# Design review: a nanobody against a gammaproteobacterial acyltransferase

Target, an acyltransferase from Gammaproteobacteria: MKLINLLVKFVYLASNILPPSNSKFNFGQKYIRQCVAKILCIECGQNTNIGKNIKVDWRYISIGSNSGIGDFSKIEGAIIGDNVLMGQYCSIYRRNHNFRKKDILIMNQGYSADHLVSIGNDVWIGDRVIILPGITIGDGAVIGAGSVVTKNVPKYKVFVGSPAKEVSQRL

Starting nanobody, numbered sequentially along the chain: DVQLVESGGGLVQPGGSLRLSCAASESIFKIRLLAWYRQGPGEQRELVAVIFRDGKTSYADSVKGRFTISRDNAKNMVYLLMSNLRPEDTAVYYCNRYPGEPWGQGTQVTVSS

This is the structural model for those sequences.
């Protein structure tokens, strides 16, 4: 890891004492967090809205223009398109613990291979959404708050629930 | 903007192999991530394989063990080697860096007996 990346991560950590990026009380926190993402992400668009107190593996984050990561979200990895609204407390996973072998403790079975999540453009992800490894969320999709996404979500569909299922669509 | 052009598609019998190519207009050494997506008939586009600049890879479950993504920095190429092809692999295949960038024309792969 380059020394500058370590410094930038410290800058992000220090910025957590400032308000949320979209707060009416502006101390420059939105800009600071945008700059952090611009340096650390794999690819980073313009005008991102990077939340307060996020826990991300920057090595596996690509985020498009006007997209955001909500406060307190945990993201192991994702390829995120443009114009994505992401709520608070979301969890996006890159891999699972292996568990199938019954004669080895789960804690000793290690992890699956990495399987990135891909999120399209113009997507709304509600608060407290969980997205399992390898899911593709199509352009224009809406994921209701509190959902657990276990299957790919087609474009322009509205999915809710645990497990998330189609309940409507955009027109 | 980096132009990415897909090629190498075609008609293949089940169990066959095919190698897709993604040619970049600029050096791919600076590109940190390249991905193959596919869109089957009546389906949405889905992520198939990812390669990072450091050579790490990620695959969809449906293709793991059968498809291999690789990069050749000297030739500015990214490849998708598809083996043991199945009818459900029939799709237009696209390479892209992330969904916010314009999609190319893609290359058609048809697996049919």

All structures and binding effects described here were computed, and none were measured.

## 1. Gly100Ser

The first variant carried Gly100Ser in CDR3 and was predicted to bind far more loosely than the starting sequence. Gly100 had only grazed target Gly81, Asp82 and Asn121. The variant could not be placed reliably on the target, so no contacts explained the loss. The starting design remained the parent sequence.

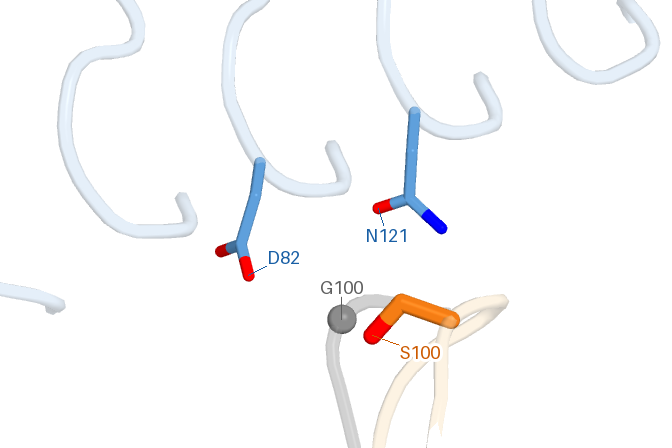
Gly100Ser laid onto the earlier pose near target Asp82 and Asn121, with the old side chain gray, the new one orange and target residues blue. Throughout, dashed lines are the polar contacts of just the one model drawn; the description keeps to bonds found in a majority of the models.

## 2. Leu33Met, Tyr98Asn and Gly100Ser

Together, Leu33Met, Tyr98Asn and Gly100Ser greatly improved predicted binding, and this variant became the parent sequence. In CDR1, Met33 rested on target Ile42 and Ile79, as leucine had. In CDR3, Tyr98 had lain against target Gly64 and Gly81, whereas Asn98 hydrogen-bonded to target Ser62 and the Ile80 backbone and touched Ile79. Ser100 settled against target Gly81 and Asp82, while binder Pro99 left Gly81.

The serine that had been harmful alone was therefore acceptable in this setting. The smaller residue at 98 may have let the loop sit differently, although no single replacement could be credited.

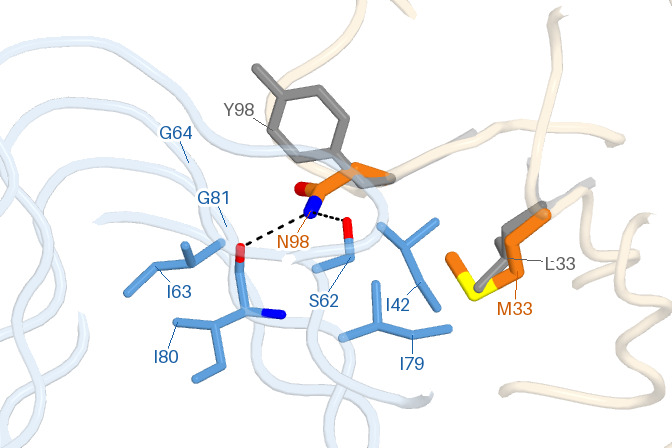
Tyr98Asn and Leu33Met with target Ile42, Ser62, Gly64, Ile79, Ile80 and Gly81.

## 3. Arg32Asn, Lys56Arg and Asn98Gly

Arg32Asn, Lys56Arg and Asn98Gly left the nanobody a much weaker predicted binder and were dropped. Asn32 touched target Ile42 and Glu43 but lacked arginine's hydrogen bond to the Cys41 backbone. In CDR2, Arg56 exchanged lysine's hydrogen bond to target Tyr60 for one to the Arg59 backbone. Gly98 kept none of asparagine's contacts, and binder Met33 and Leu47 withdrew from target Ile42 and Ile79, respectively. Removing the side chain at 98 plausibly contributed, but its effect was not isolated.

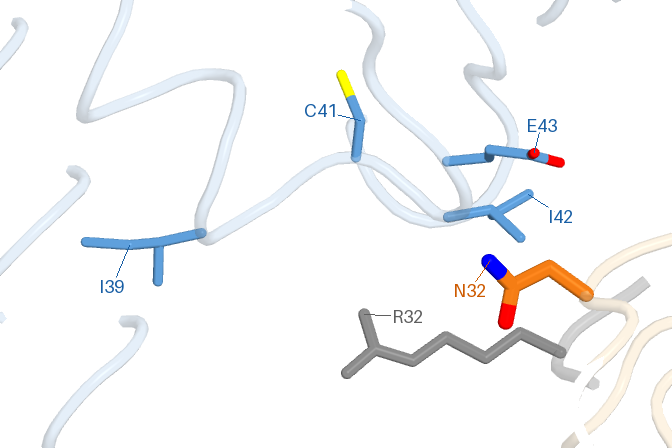
Arg32Asn with target Cys41, Ile42 and Glu43.

## 4. Pro99Ser

The replacement evaluated was Pro99Ser, and the result was a looser predicted binder than the parent sequence, which was kept. Pro99 had rested on target Gly120 and made a backbone hydrogen bond to Asn121. Ser99 bonded to target Ser118 instead, while binder Leu47 lost target Ile79 and binder Phe52 lost Tyr60. Proline's rigid ring probably held CDR3 in a shape worth more than the new bond.

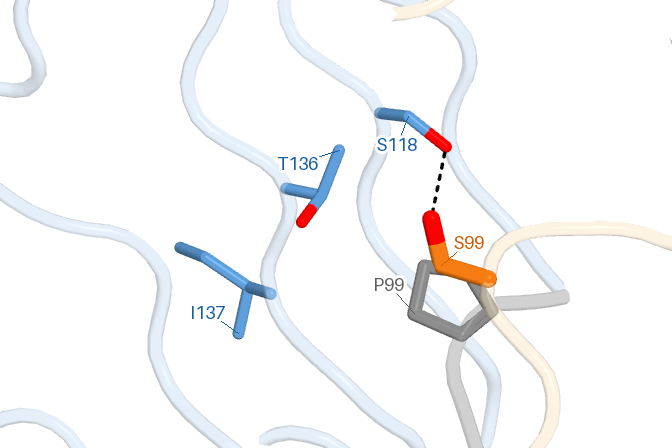
Pro99Ser, with the old binder laid onto the new pose, near target Ser118, Thr136 and Ile137.

## 5. Asn98Arg

Asn98Arg reduced predicted binding relative to the parent sequence and was not retained. Arginine lay along target Ile63 and Gly64, giving up asparagine's hydrogen bonds to Ser62 and Ile80 and its contact with Ile79. New backbone hydrogen bonds from binder Tyr59 to target His115 and from binder Ser100 to target Asn121 did not compensate. A short amide appeared to fit this site better than a long, charged side chain.

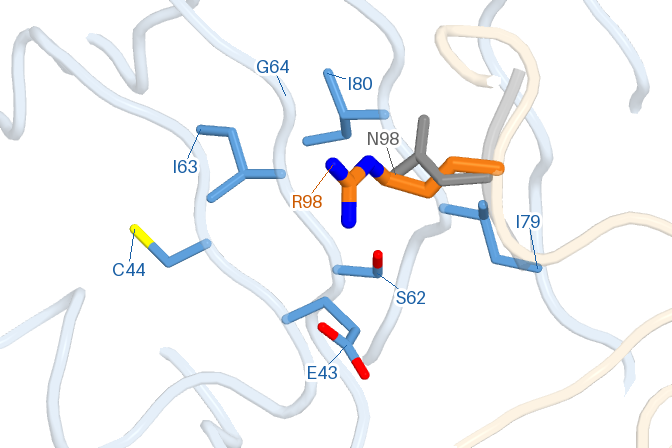
Asn98Arg with target Ser62, Ile63, Gly64, Ile79 and Ile80.

## 6. Ser100His

Ser100His made the nanobody a far weaker binder in the prediction, so serine stayed. Histidine kept the contacts with target Gly81 and Asp82 and added Gly64. However, binder Asn98 lost target Ser62 and Ile79, and framework Tyr37 lost its hydrogen bond to target Ser118. The bulky ring may have pushed neighboring binder residues out of position.

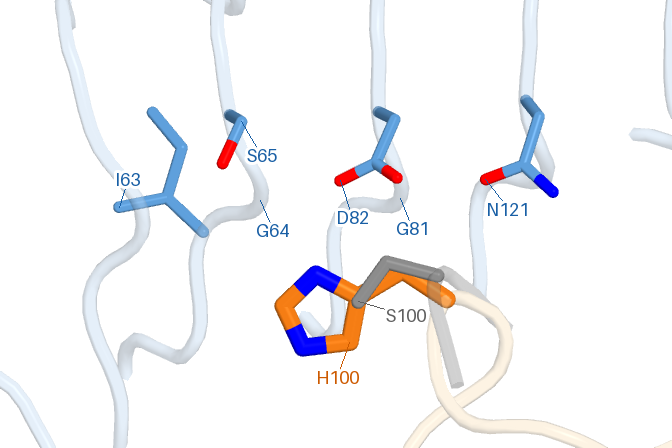
Ser100His with target Gly64, Gly81, Asp82 and Asn121.

## 7. Arg32Ser, Ser58Tyr and Ser100Val

This variant combined Arg32Ser, Ser58Tyr and Ser100Val, and its modelled binding was far looser than that of the parent sequence, which stood. In the parent, Arg32 had bonded to the target backbone at Cys41, Ser58 had done so at Asp114 and Leu116, and Ser100 had sat against target Gly81 and Asp82. No dependable bound arrangement emerged for the variant, leaving the cause unresolved.

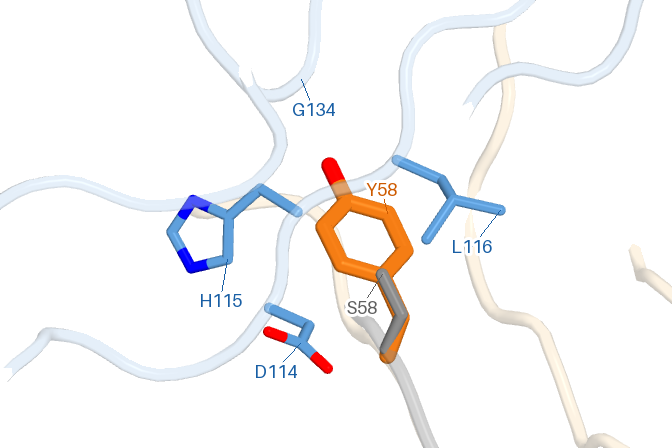
Ser58Tyr laid onto the earlier pose near target Asp114, His115 and Leu116.

## 8. Ser58Thr

Ser58Thr in CDR2 improved predicted binding and entered the parent sequence. Threonine stayed against target Asp114 but gave up serine's hydrogen bonds to the Asp114 and Leu116 backbone. Nearby, binder Lys56 moved away from the positive charge of target Arg59, leaned on Tyr60 and formed a salt bridge with Asp114. Binder Tyr59 gained a backbone hydrogen bond to target His115, while binder Phe52 lost Leu116. The added methyl group may have reseated the loop, but the contacts did not establish which change mattered.

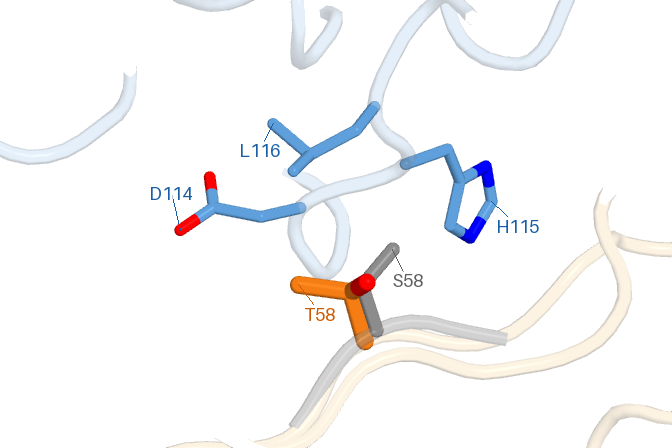
Ser58Thr with target Asp114, His115 and Leu116.

## 9. Glu101Asn

Glu101Asn left the nanobody a stronger predicted binder and was carried forward. Glu101 in CDR3 had made no lasting contact with the target, and Asn101 only brushed target Glu43. The backbone hydrogen bond from binder Tyr59 to target His115 disappeared. Direct contacts therefore explained little. One possibility was that removing a negative charge eased repulsion from Glu43, which can act without the side chains touching.

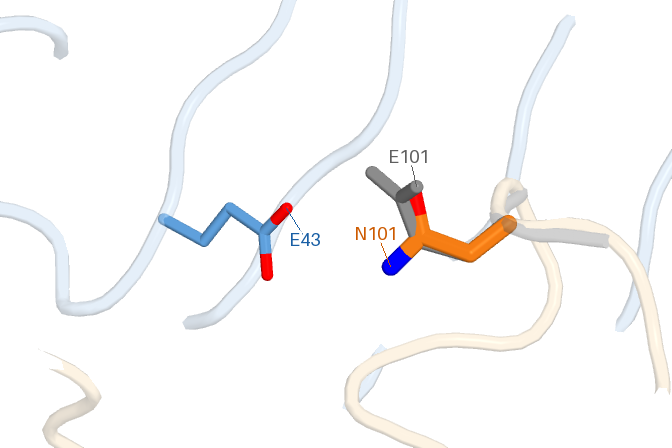
Glu101Asn with target Glu43.

## 10. Pro99Glu

With Pro99Glu, the resulting nanobody was expected to bind far more loosely than the parent sequence, and proline was retained. Glutamate preserved the contacts with target Gly120 and Asn121, added Ile119 and hydrogen-bonded to Ser118. It also brought a negative charge close to target Asp139, while binder Asn98 lost Ser62 and Ile79. Repulsion on top of the missing proline ring could explain why it fared worse than serine had.

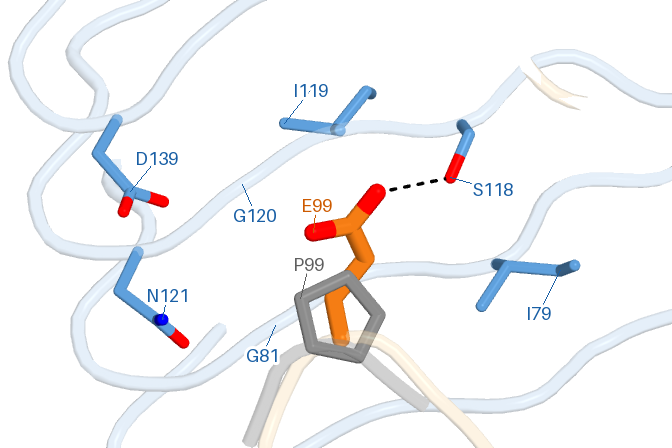
Pro99Glu with target Ser118, Ile119, Gly120, Asn121 and Asp139.

## 11. Thr58Asn

Thr58Asn did essentially nothing to predicted binding, and the parent sequence kept threonine. Asparagine sat against target Asp114, as threonine had. Binder Lys56 lost its salt bridge to Asp114 and its packing against target Tyr60, and returned to the vicinity of Arg59. This suggested that the salt bridge was dispensable and unlikely to be the whole reason for the earlier gain at 58.

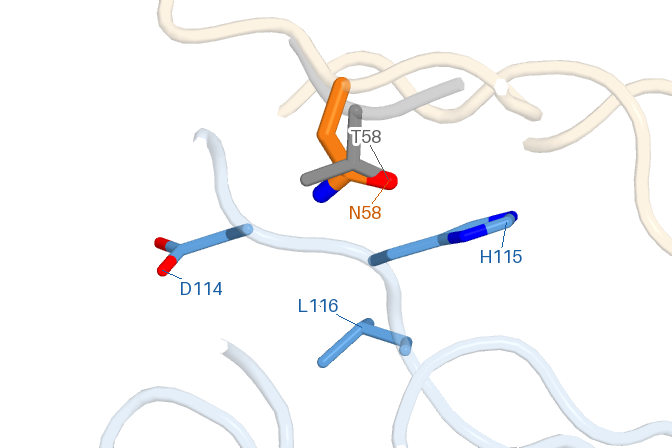
Thr58Asn with target Asp114, His115 and Leu116.

## 12. Lys56Arg, Asn98Arg and Asn101Pro

Lys56Arg, Asn98Arg and Asn101Pro produced a much weaker computed binder, and none was kept. Arg56 hydrogen-bonded to target Tyr60 and the Arg59 backbone, but lost the Asp114 salt bridge and sat near Arg59's like charge. Arg98 only skimmed the target, without asparagine's hydrogen bonds, and Pro101 grazed target Asn121 instead of Glu43. Framework Tyr37 and Leu47 lost their hydrogen bonds to target Ser118 and Thr136, respectively. Asn98Arg had been unfavorable alone and probably accounted for part of the decline.

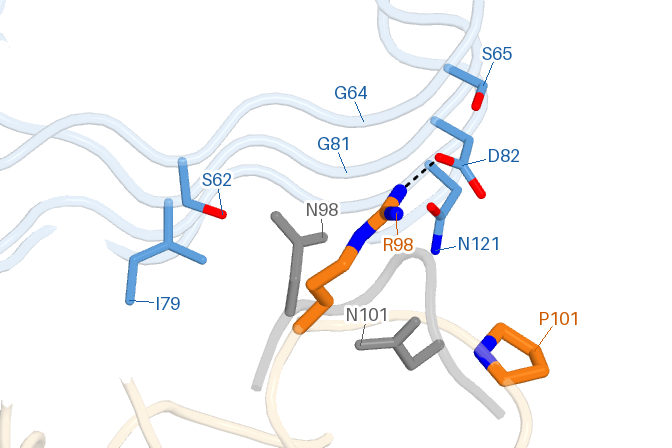
Asn98Arg and Asn101Pro with target Ser62, Gly64, Asp82 and Asn121.

## 13. Phe52Tyr, Thr58Asn and Ser100Gly

The replacements evaluated were Phe52Tyr, Thr58Asn and Ser100Gly, and they gave a far looser predicted binder than the parent sequence, which was unchanged. Tyr52 kept phenylalanine's contacts with target Ile42 and Tyr60, and Asn58 added a hydrogen bond to the target's Asp114 backbone. Gly100 made only glancing contact where serine had packed, and the framework bonds to target Ser118 and Thr136 were lost again. Since Thr58Asn had been neutral alone, suspicion fell on the other replacements, which could not be separated.

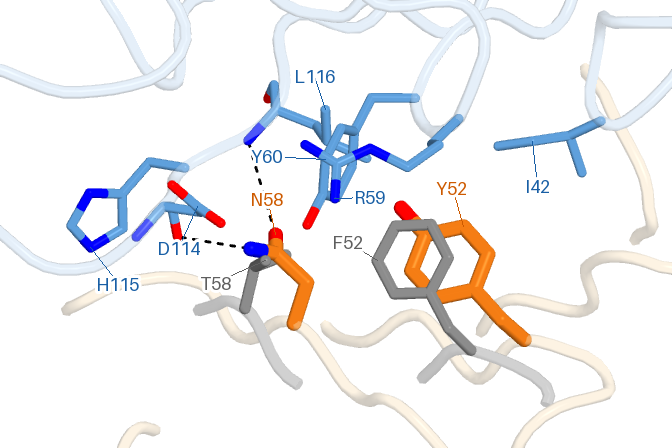
Phe52Tyr and Thr58Asn with target Ile42, Tyr60, Asp114 and Leu116.

## 14. Phe52Trp, Pro99Glu and Ser100Gly

Phe52Trp, Pro99Glu and Ser100Gly sharply reduced predicted binding and were set aside. In the parent sequence, Phe52 had met target Ile42 and Tyr60, while Pro99 and Ser100 had met target Gly120, Asn121, Gly81 and Asp82. The variant's placement was too uncertain for contacts to be read. Pro99Glu had been very damaging alone and may have been sufficient here.

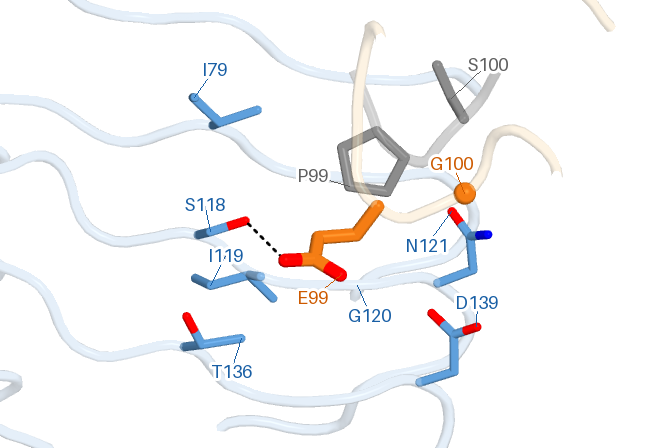
Pro99Glu and Ser100Gly with target Ser118, Gly120, Asn121 and Asp139.

## 15. Pro99Gly

Pro99Gly left the nanobody a far weaker predicted binder and was not adopted. Where proline had engaged target Gly120 and Asn121, the glycine variant yielded no trustworthy complex to compare. Exchanging the most constrained residue for the most flexible may have loosened CDR3, in keeping with the losses from serine and glutamate.

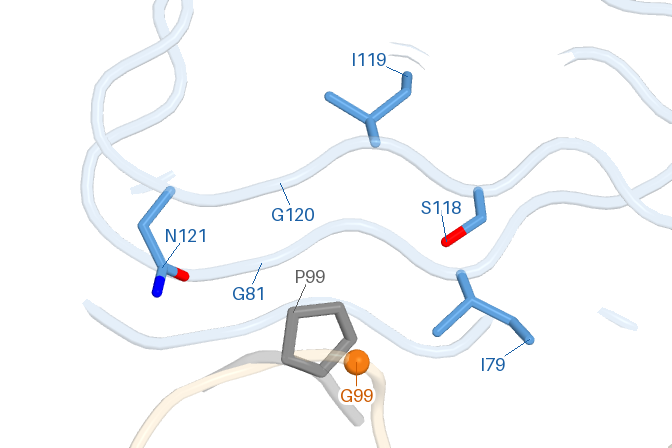
Pro99Gly with target Ile79, Gly81, Gly120 and Asn121.

## The best design and what the target favors

The best design carried Leu33Met, Ser58Thr, Tyr98Asn, Gly100Ser and Glu101Asn. It was predicted to bind far better than the starting nanobody, with a confidently modelled interface.

Its sequence: DVQLVESGGGLVQPGGSLRLSCAASESIFKIRMLAWYRQGPGEQRELVAVIFRDGKTTYADSVKGRFTISRDNAKNMVYLLMSNLRPEDTAVYYCNRNPSNPWGQGTQVTVSS

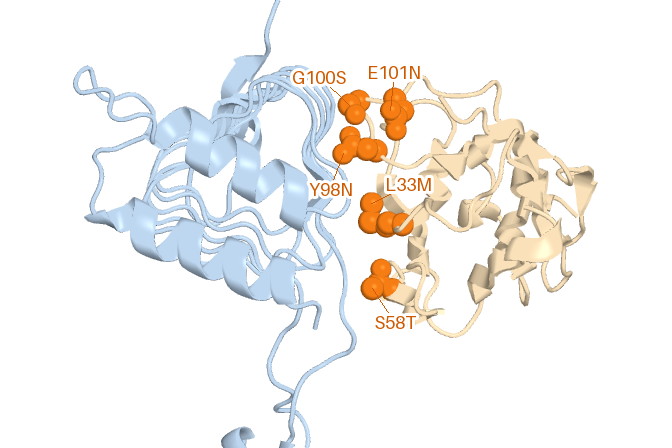
The whole final complex, with the target pale blue, the binder pale orange and side chains that differ from the start as orange spheres.

The predictions favored a compact, constrained CDR3. The clearest preferences were a short amide at 98, bonding to target Ser62 and the Ile80 backbone, and proline at 99 against target Gly120. A small serine at 100 suited target Gly81 and Asp82, but only once Met33 and Asn98 accompanied it. Neutral asparagine was preferred to glutamate at 101. In CDR2, threonine and asparagine served about equally at 58 beside target Asp114.

Hydrophobic side chains carried much of the remaining modelled interface, with binder Met33, Leu47 and Phe52 covering target Ile42, Tyr60, Ile79 and Leu116. Around them, binder Arg32 bonded to the target's Cys41 backbone, binder Arg97 paired with Glu43, and framework Tyr37 and the Leu47 backbone bonded to target Ser118 and Thr136. None of these binder positions was varied alone, so their requirements remained less certain.

The predictions disfavored arginine at 98, bulky histidine at 100 and every tested replacement of Pro99, especially flexible glycine or an acid near target Asp139. They favored keeping the Asn98 and framework hydrogen bonds intact over adding contacts elsewhere.